# Reshaping a nanobody against a DUF2250 protein

A tyrosine stands in a loop of the target, a DUF2250 domain-containing protein from Thermoprotei, near helices bearing both greasy and charged side chains. The binder is a 122-residue nanobody.

Target: MKLNKRLLSTYLILYSIFGEKEFNIGEALDVLKLFSSRKIAIKDLKRLWKMGFLNRINNYSFKVVKPEKAFAKHLIEYISSRISRRIRSANIKGEVQLVGERIIVKLENPPPFSSQLIAFEKL

Starting nanobody: QVQLQESGGGLVQAGGSLRLSCAASGTDLDDYLAGWYRQAPGKERELVASIFVDFGPEYADSVKGRFTISRDNAKNTVYLQMNSLKPEDTAVYYCAVKRLGFRLLSFDEKYWGQGTQVTVSS

Predicted complex (target, then binder):
């Protein structure tokens, strides 16, 4: 299942309107009918839900997953790979590990910041 | 005016099956959340199953695996297939529909049927 421009734009439209607030499918359809048929809108909502861009609250309502969390699920291996390639190409002593949905980067001189996605540790 | 007519109730032996129907008139149910509720004597009315389009139905824990809610939009009808019935399923079963949409526009209309009795003998 691919994240194409239509699905990404649908996700962003929903996030811009609802934020992280709960909404029912009817509210989403009222919005999305401006951009597509009812049938396509329903299909896209199901796809976004299955891909982790929407959290189901019950059989008729959802919340939008915030972008940082939603995209992390789809890009975490790629991000980890980018860090590993950079460490190797720059001859930096370090290790990269995927632990659940977080990336642990161990460096001799770790930077002083961290995030929900990437943690830096010494050695 | 939305009106709901339930049918299919009756007396059945434990382990048996019944199929309840809820025929709607006065509007298409496309934008409605459809549900079946039940009320046993001395108990509060409880949700049994609900469905909105093909997003997948939701069921009370007590009926999961035994009951199936479905809808036929061409017939404007909602169904409850009730299998492996138990005496504790005895109740009056009500169909209800609620229009979904932005609440600020007063789309929060809910309609109830008159109910149909289901009695499961041991």
């Amino acid at each position: 299942m691919k994240l194409n421009k239509r699905l990404l734009s649908t996700y962003l439209i929903l996030y811009s309107i609802f934020g992280e607030k709960e909404f029912n499918i009817g509210e989403a359809l009222d919005v999305l009918k401006l951009f597509s048929s009812r049938k396509i809108a329903i299909k896209d909502l199901k796809r976004l839900w299955k891909m982790g861009f929407l959290n189901r609250i019950n059989n008729y309502s959802f919340k939008v997953v915030k972008p940082e969390k939603a995209f992390a699920k789809h890009l975490i291996e790629y991000i980890s790979s980018r860090i590993s390639r950079r460490i190797r190409s720059a001859n930096i002593k370090g290790e990269v590990q995927l632990v659940g949905e977080r990336i642990i980067v161990k460096l001799e001189n770790p930077p002083p910041f961290s995030s929900q996605l990437i943690a830096f540790e010494k050695l | 005016q939305v009106q709901l007519q339930e049918s299919g109730g009756g007396l059945v032996q434990a382990g048996g099956s019944l199929r309840l129907s809820c025929a709607a008139s006065g509007t298409d149910l496309d934008d409605y959340l459809a549900g079946w509720y039940r009320q046993a004597p001395g108990k509060e009315r409880e949700l049994v199953a609900s469905i909105f389009v093909d997003f997948g139905p939701e069921y009370a824990d007590s009926v999961k695996g035994r009951f199936t809610i479905s809808r036929d939009n061409a017939k404007n009808t909602v169904y409850l297939q009730m299998n492996s019935l138990k005496p504790e399923d005895t109740a009056v079963y009500y169909c209800a529909v609620k229009r979904l949409g932005f609440r600020l526009l007063s789309f929060d209309e809910k309609y109830w049927g008159q109910g149909t009795q289901v009695t499961v003998s041991s």

Every structure and binding outcome here is computed, and none has been checked by experiment. Numbering runs sequentially along each chain, not by an antibody scheme. Substitutions always belong to the nanobody, whose binding loops are CDR1, CDR2 and CDR3.

## F52Y

Q: Phe52 in CDR2 has no assignable contacts, since the starting design cannot be placed reliably. Does F52Y retain, exceed or fall short of its predicted binding?

A: It retains it. The added hydroxyl leaves the placement unresolved, and the starting design stays.

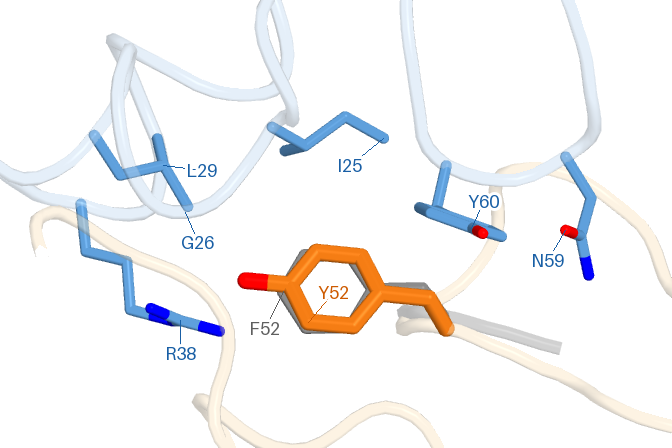
F52Y near Ile25, Leu29 and Tyr60, with the old side chain gray, the new one orange and target residues blue. Only one of the repeated predictions is pictured each time, with dashes for its possible hydrogen bonds; only those that persist from model to model count as bonds in the text.

## F55W

Q: Phe55, also in CDR2, likewise has no known partners. Should F55W be avoided?

A: No, it boosts predicted binding and becomes the best design so far. A definite pose emerges, with Trp55 against the target's Ile25, Ile42, Lys46, Tyr60 and Phe62, plus a backbone hydrogen bond to Lys46. The larger ring probably covers enough of this mostly hydrophobic patch to anchor the loop.

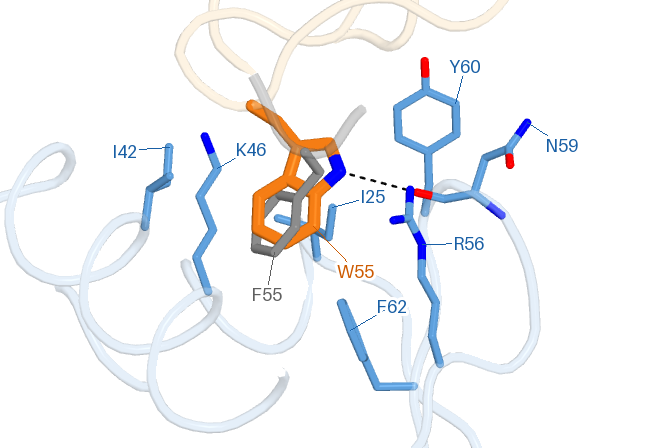
F55W among the target's Ile25, Ile42, Lys46, Tyr60 and Phe62.

## P57T

Q: Pro57 in CDR2 grazes the target's Tyr60. Could you tell me whether P57T improves predicted affinity?

A: No, it drops, and the pose becomes uncertain. Losing so faint a contact hardly explains this; proline's rigidity may support the loop in its present sequence.

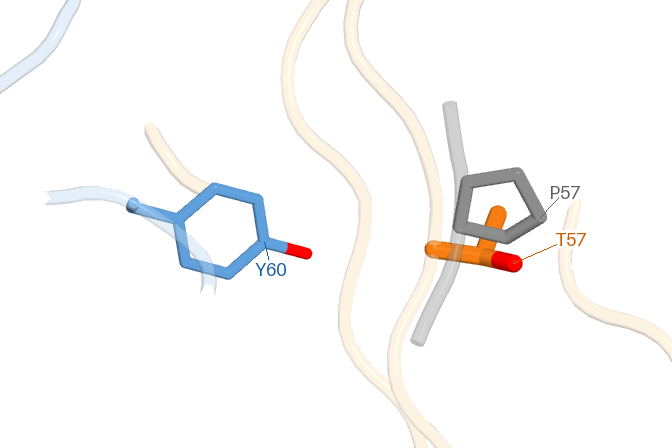
P57T beside the target's Tyr60.

## V53A

Q: Val53 in CDR2 makes a backbone hydrogen bond to the target's Arg38. How does V53A compare in predicted binding?

A: It holds level and is not adopted. Ala53 only brushes Arg38 and Ile42. The binder also loses Asp54's salt bridge to Arg38 and Trp55's backbone bond to Lys46, so these links seem dispensable here.

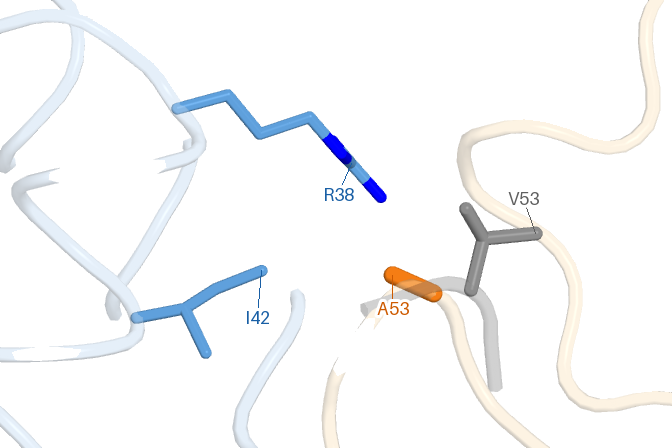
V53A with the target's Arg38 and Ile42.

## D30I+V53D+E58K

Q: Asp30 in CDR1 and Val53 both make backbone hydrogen bonds to the target's Arg38. Glu58 in CDR2 pairs with target Arg56 and rests on Asn59 and Tyr60. Should D30I+V53D+E58K be avoided?

A: No, modelled binding rises, and all three carry forward. Ile30 keeps the backbone bond and adds packing on Arg38. Asp53 forms a salt bridge with Arg38, in place of Asp54's, and contacts Ile42. Lys58 keeps only Asn59, and Trp55's bond to Lys46 goes. A snugger fit around Arg38 may outweigh the losses, though no substitution can be credited alone.

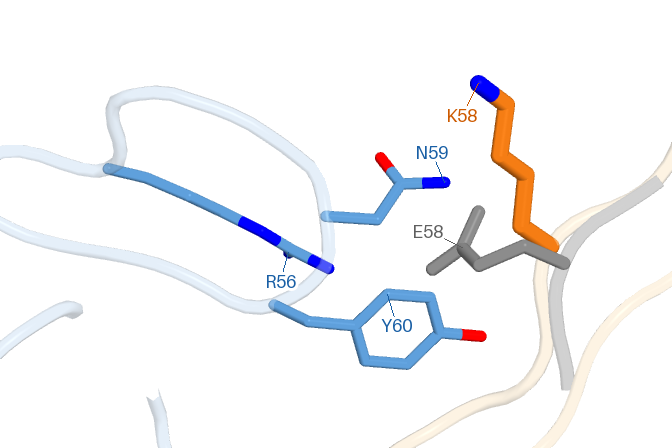
E58K near the target's Arg56, Asn59 and Tyr60.

## I30E+D31E+D53S+F102T

Q: The binder's Ile30, Asp31 and Asp53 all engage the target's Arg38, the aspartates through salt bridges. Phe102 in CDR3 lies on target Phe18, Glu27, Asp30 and Val31. Does I30E+D31E+D53S+F102T improve predicted affinity?

A: No, it falls sharply, leaving no reliable pose. Threonine cannot cover the surface a phenyl ring does, and the Arg38 contacts are disturbed at the same time. Either could be responsible.

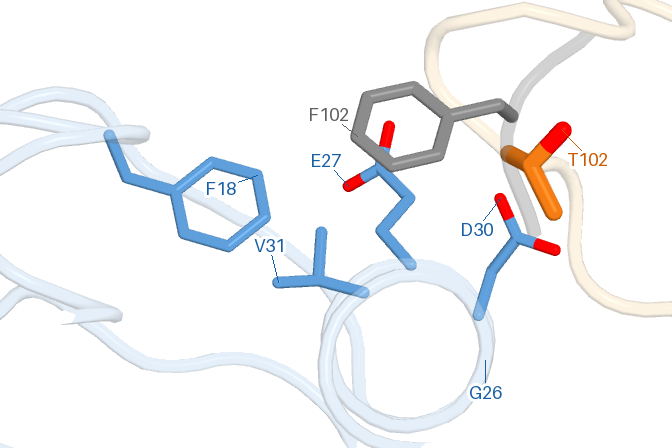
F102T against the target's Phe18, Glu27, Asp30 and Val31.

## L33Y+D54Y

Q: Leu33 in CDR1 leans on the target's Tyr60. Asp54 in CDR2 contacts target Ile42 and makes a backbone hydrogen bond to Lys46. Does L33Y+D54Y match, beat or trail the best design so far?

A: It trails far behind in predicted binding and cannot be placed with confidence. Two bulky rings may crowd positions already close to the target.

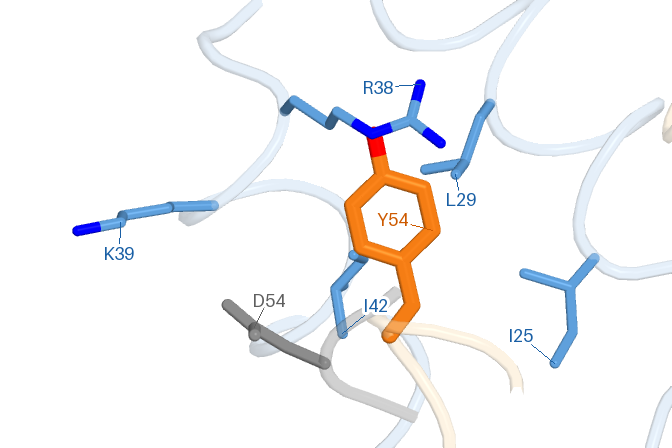
D54Y laid onto the earlier design's pose, near the target's Leu29, Arg38 and Ile42.

## I51S+F52N+F102T

Q: In CDR2, Ile51 skims the target's Tyr60, while Phe52 nestles against Ile25, Leu29 and Tyr60. Phe102 covers the patch around target Phe18. Should I51S+F52N+F102T be avoided?

A: Yes, predicted binding collapses, along with the pose. Small polar residues replace hydrophobic ones in two loops, probably stripping away much of the packing.

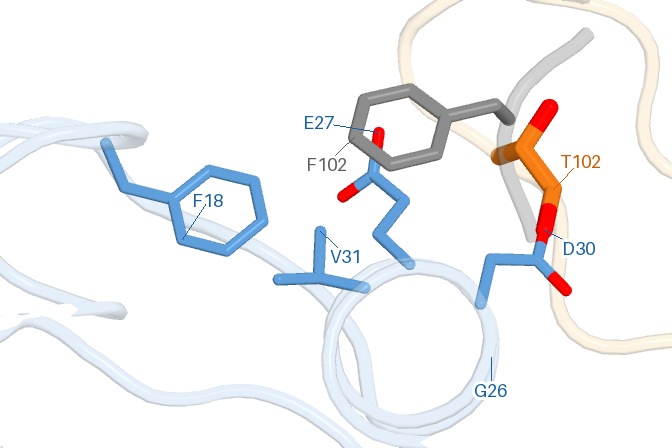
F102T with the target's Phe18, Gly26, Glu27, Asp30 and Val31.

## D31W+L33S

Q: In CDR1, Asp31 pairs with the target's Arg38 and Leu33 rests on its Tyr60. Would D31W+L33S raise the computed affinity?

A: No, it drops steeply, and no clear pose remains. Tryptophan cannot form the salt bridge, and serine offers the tyrosine little surface; both losses may matter.

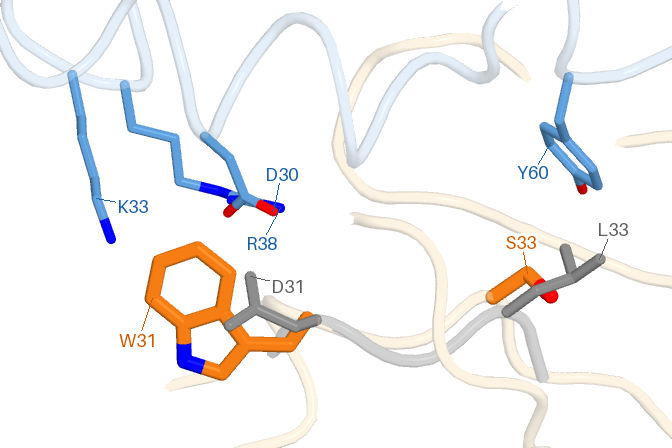
D31W+L33S near the target's Lys33, Arg38 and Tyr60.

## G56L+P57T

Q: In CDR2, Gly56 lightly touches the target's Lys46 and Tyr60, and Pro57 grazes Tyr60. Does G56L+P57T retain, exceed or fall short of the present predicted binding?

A: It exceeds it and becomes the best design so far. Leu56 settles against the target's Ile25, Tyr60 and Phe62. New backbone hydrogen bonds join Thr57 to target Asn59, Trp55 to Arg56, and Lys58 to Tyr60, on which it also packs. Asp53's salt bridge goes, as does some packing by Ser50 and Asp54.

P57T alone hurt an earlier design. Here, leucine's packing may favor a loop shape that benefits from threonine's backbone NH, which proline lacks.

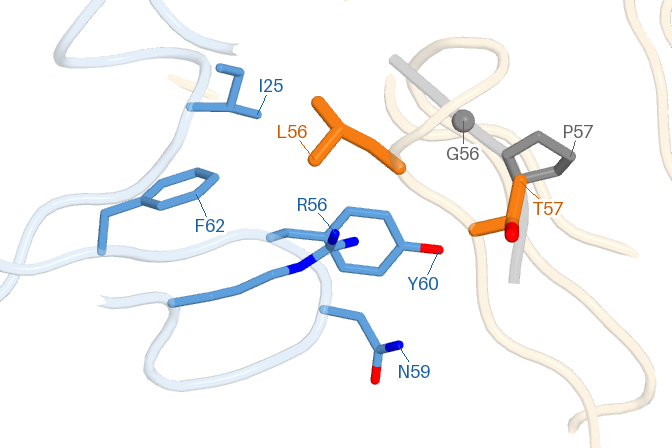
G56L+P57T beside the target's Ile25, Asn59, Tyr60 and Phe62.

## I30Y+L100Q+G101Q+L105H

Q: Ile30 lies along the target's Arg38. In CDR3, Leu100 and Gly101 skim the region around target Asn24 and Gly26, and Leu105 rests on target Asp30. Should I30Y+L100Q+G101Q+L105H be avoided?

A: Yes, modelled binding falls a long way, although a pose survives. Tyr30 keeps the Arg38 contacts, Gln100 meets Ile25 and Gly26, and Gln101 barely reaches Asn24. His105 finds no steady partner, and the binder's Arg99 loses its salt bridge to target Asp30. CDR3 may sit less well, but these changes do not fully explain so large a drop.

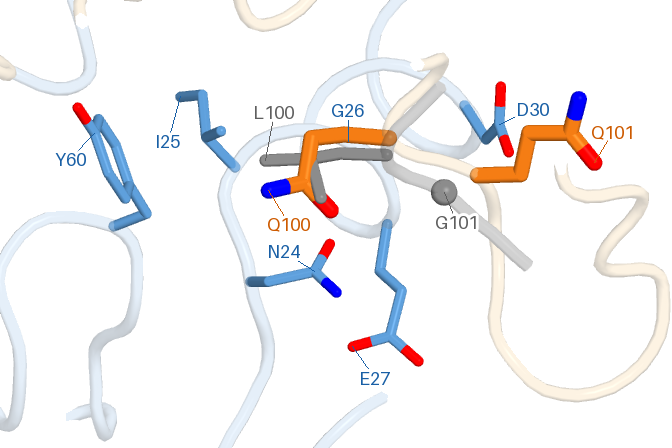
L100Q+G101Q near the target's Asn24, Ile25, Gly26 and Glu27.

## L105R

Q: Leu105 in CDR3 rests on the target's Asp30. Can you tell me whether L105R improves predicted affinity?

A: No, it is steady, and the substitution is not kept. Arg105 makes no lasting contact, Asp53 leaves target Ile42, and Arg99 moves away from the like charge of target Lys33. Leucine's packing here appears to be worth little.

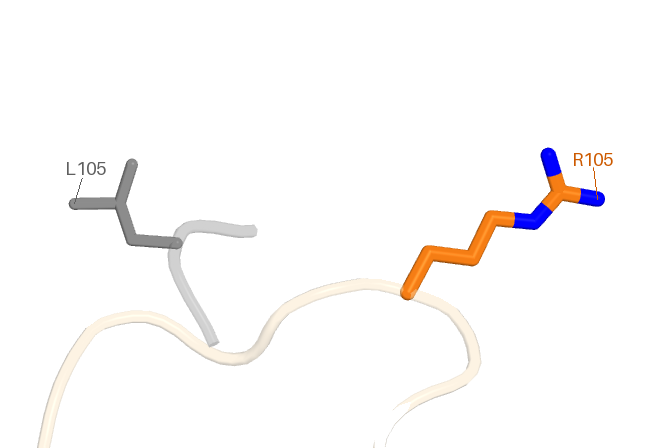
L105R, with the old binder laid onto the new pose and no target residue near enough to draw.

## L29I+R99Y+L104S+L105R

Q: Leu29 in CDR1 and Leu104 in CDR3 have no steady partners. Arg99 in CDR3 pairs with the target's Asp30 but sits near its positive Lys33, and Leu105 contacts the same aspartate. How does L29I+R99Y+L104S+L105R compare?

A: It exceeds the predicted binding of the best design so far and takes its place. Arg105 now lies against target Glu27 and forms a salt bridge with it. Tyr99 grazes Asp30, Ser104 grazes Asn24, and Ile29 stays out of contact. Since L105R alone was neutral, the accompanying substitutions probably help arginine reach the glutamate.

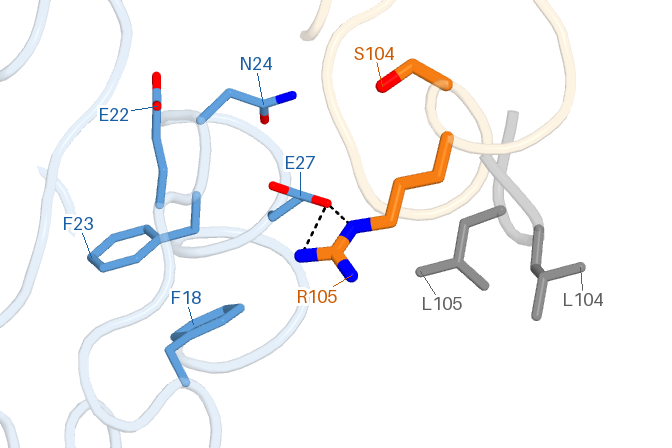
L104S+L105R near the target's Asn24 and Glu27, with the old binder laid onto the new pose.

## D53E+L100R+F102L+S104D

Q: Asp53 contacts the target's Ile42, while Leu100 rests on its Asn24 and Ser104 brushes it. Phe102 covers the Phe18 patch and makes a backbone hydrogen bond to target Asp30. Should D53E+L100R+F102L+S104D be avoided?

A: Yes, predicted binding plunges and the pose is lost. Leucine is hydrophobic but lacks the flat ring, and Asp104 may bring negative charge too near target Glu27. The individual effects cannot be separated.

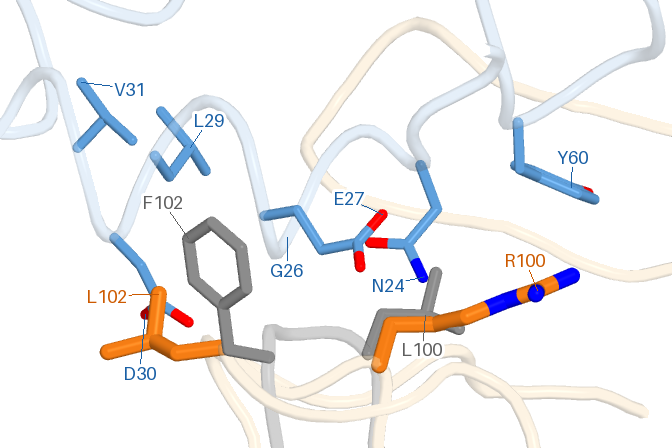
L100R+F102L laid onto the earlier design's pose, near the target's Asn24, Glu27, Asp30 and Val31.

## L56Q+L100N+G101N+F102M

Q: Leu56 sits against the target's Ile25, Tyr60 and Phe62. Leu100, Gly101 and Phe102 span the surface from target Asn24 to Val31. Does L56Q+L100N+G101N+F102M improve the modelled affinity?

A: No, it is far lower, with no trustworthy pose. Polar amides and a flexible methionine probably loosen the packing of both CDR2 and CDR3.

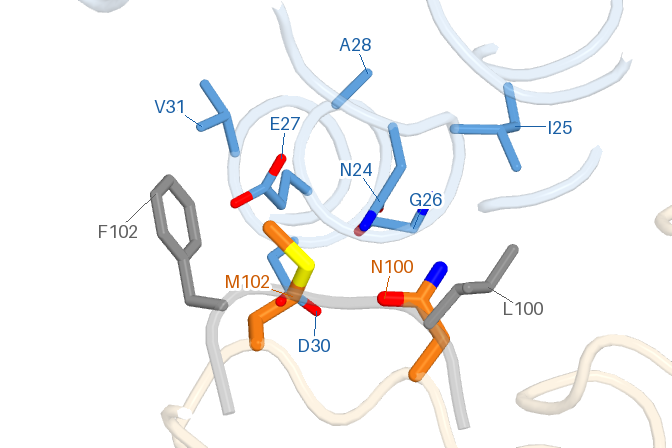
L100N+F102M laid onto the earlier design's pose, near the target's Asn24, Glu27, Asp30 and Val31.

## D31S+S50T+L56F

Q: Asp31 forms salt bridges with the target's Lys33 and Arg38. Ser50 in CDR2 hydrogen-bonds to target Tyr60, and Leu56 packs beside that ring. Does D31S+S50T+L56F retain, exceed or fall short of the present predicted binding?

A: It falls short. Thr50 keeps the hydrogen bonds and adds packing, and Phe56 reaches further, to target Ile42 and Arg56. But Ser31 makes no steady contact, and Trp55 loses its hold on target Leu45, Arg56 and Phe62. The new ring may displace the tryptophan, adding to the cost of the missing salt bridges.

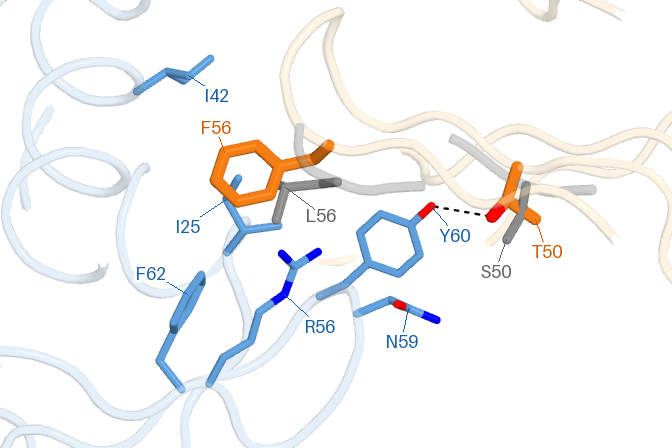
S50T+L56F among the target's Ile25, Ile42, Arg56, Tyr60 and Phe62.

## W55L+G101S

Q: Trp55 lies against the target's Leu45, Lys46, Trp49 and Phe62, with a backbone hydrogen bond to Arg56. Gly101 skims target Asn24, Gly26, Glu27 and Asp30. Should W55L+G101S be avoided?

A: Yes, computed binding drops heavily and the pose dissolves. Leucine is probably too small, consistent with tryptophan's earlier advantage over phenylalanine, though serine could also crowd CDR3.

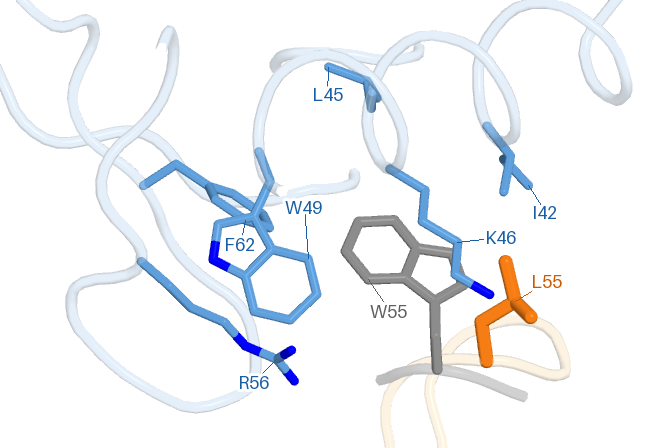
W55L laid onto the earlier design's pose, near the target's Leu45, Lys46, Trp49 and Phe62.

## What this target wants

The best design overall carries L29I+D30I+V53D+F55W+G56L+P57T+E58K+R99Y+L104S+L105R. Its predicted binding is far better than the start's, with moderate confidence in the interface.

Final nanobody: QVQLQESGGGLVQAGGSLRLSCAASGTDIIDYLAGWYRQAPGKERELVASIFDDWLTKYADSVKGRFTISRDNAKNTVYLQMNSLKPEDTAVYYCAVKYLGFRSRSFDEKYWGQGTQVTVSS

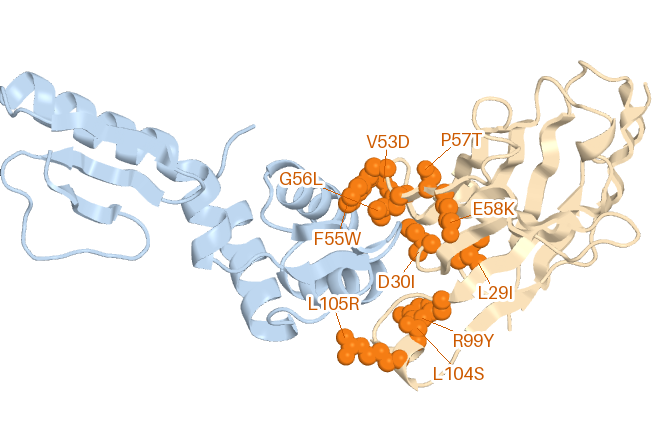
The final complex, with the target pale blue, the binder pale orange and side chains that differ from the start as orange spheres.

The predictions favor a hydrophobic core built on CDR2. Position 55 needs a large aromatic for the patch around target Leu45, Trp49 and Phe62, and tryptophan there is the only gain traced to a single substitution. Leu56, Phe52 and Leu33 gather around target Tyr60, while Ser50, Thr57 and Lys58 hydrogen-bond to its loop.

In CDR3, the models favor Phe102 over target Phe18 and Val31, with Leu100 and Gly101 beside it. Every replacement of these fared badly, though always alongside other substitutions. Complementary charges complete the interface: Asp31 for target Lys33 and Arg38, with Ile30 packed alongside, and Arg105 for Glu27 when the surrounding loop allows.

The predictions argue against shrinking the aromatic anchors, making their hydrophobic neighbors polar, removing the charge at position 31, or crowding Trp55 with further rings.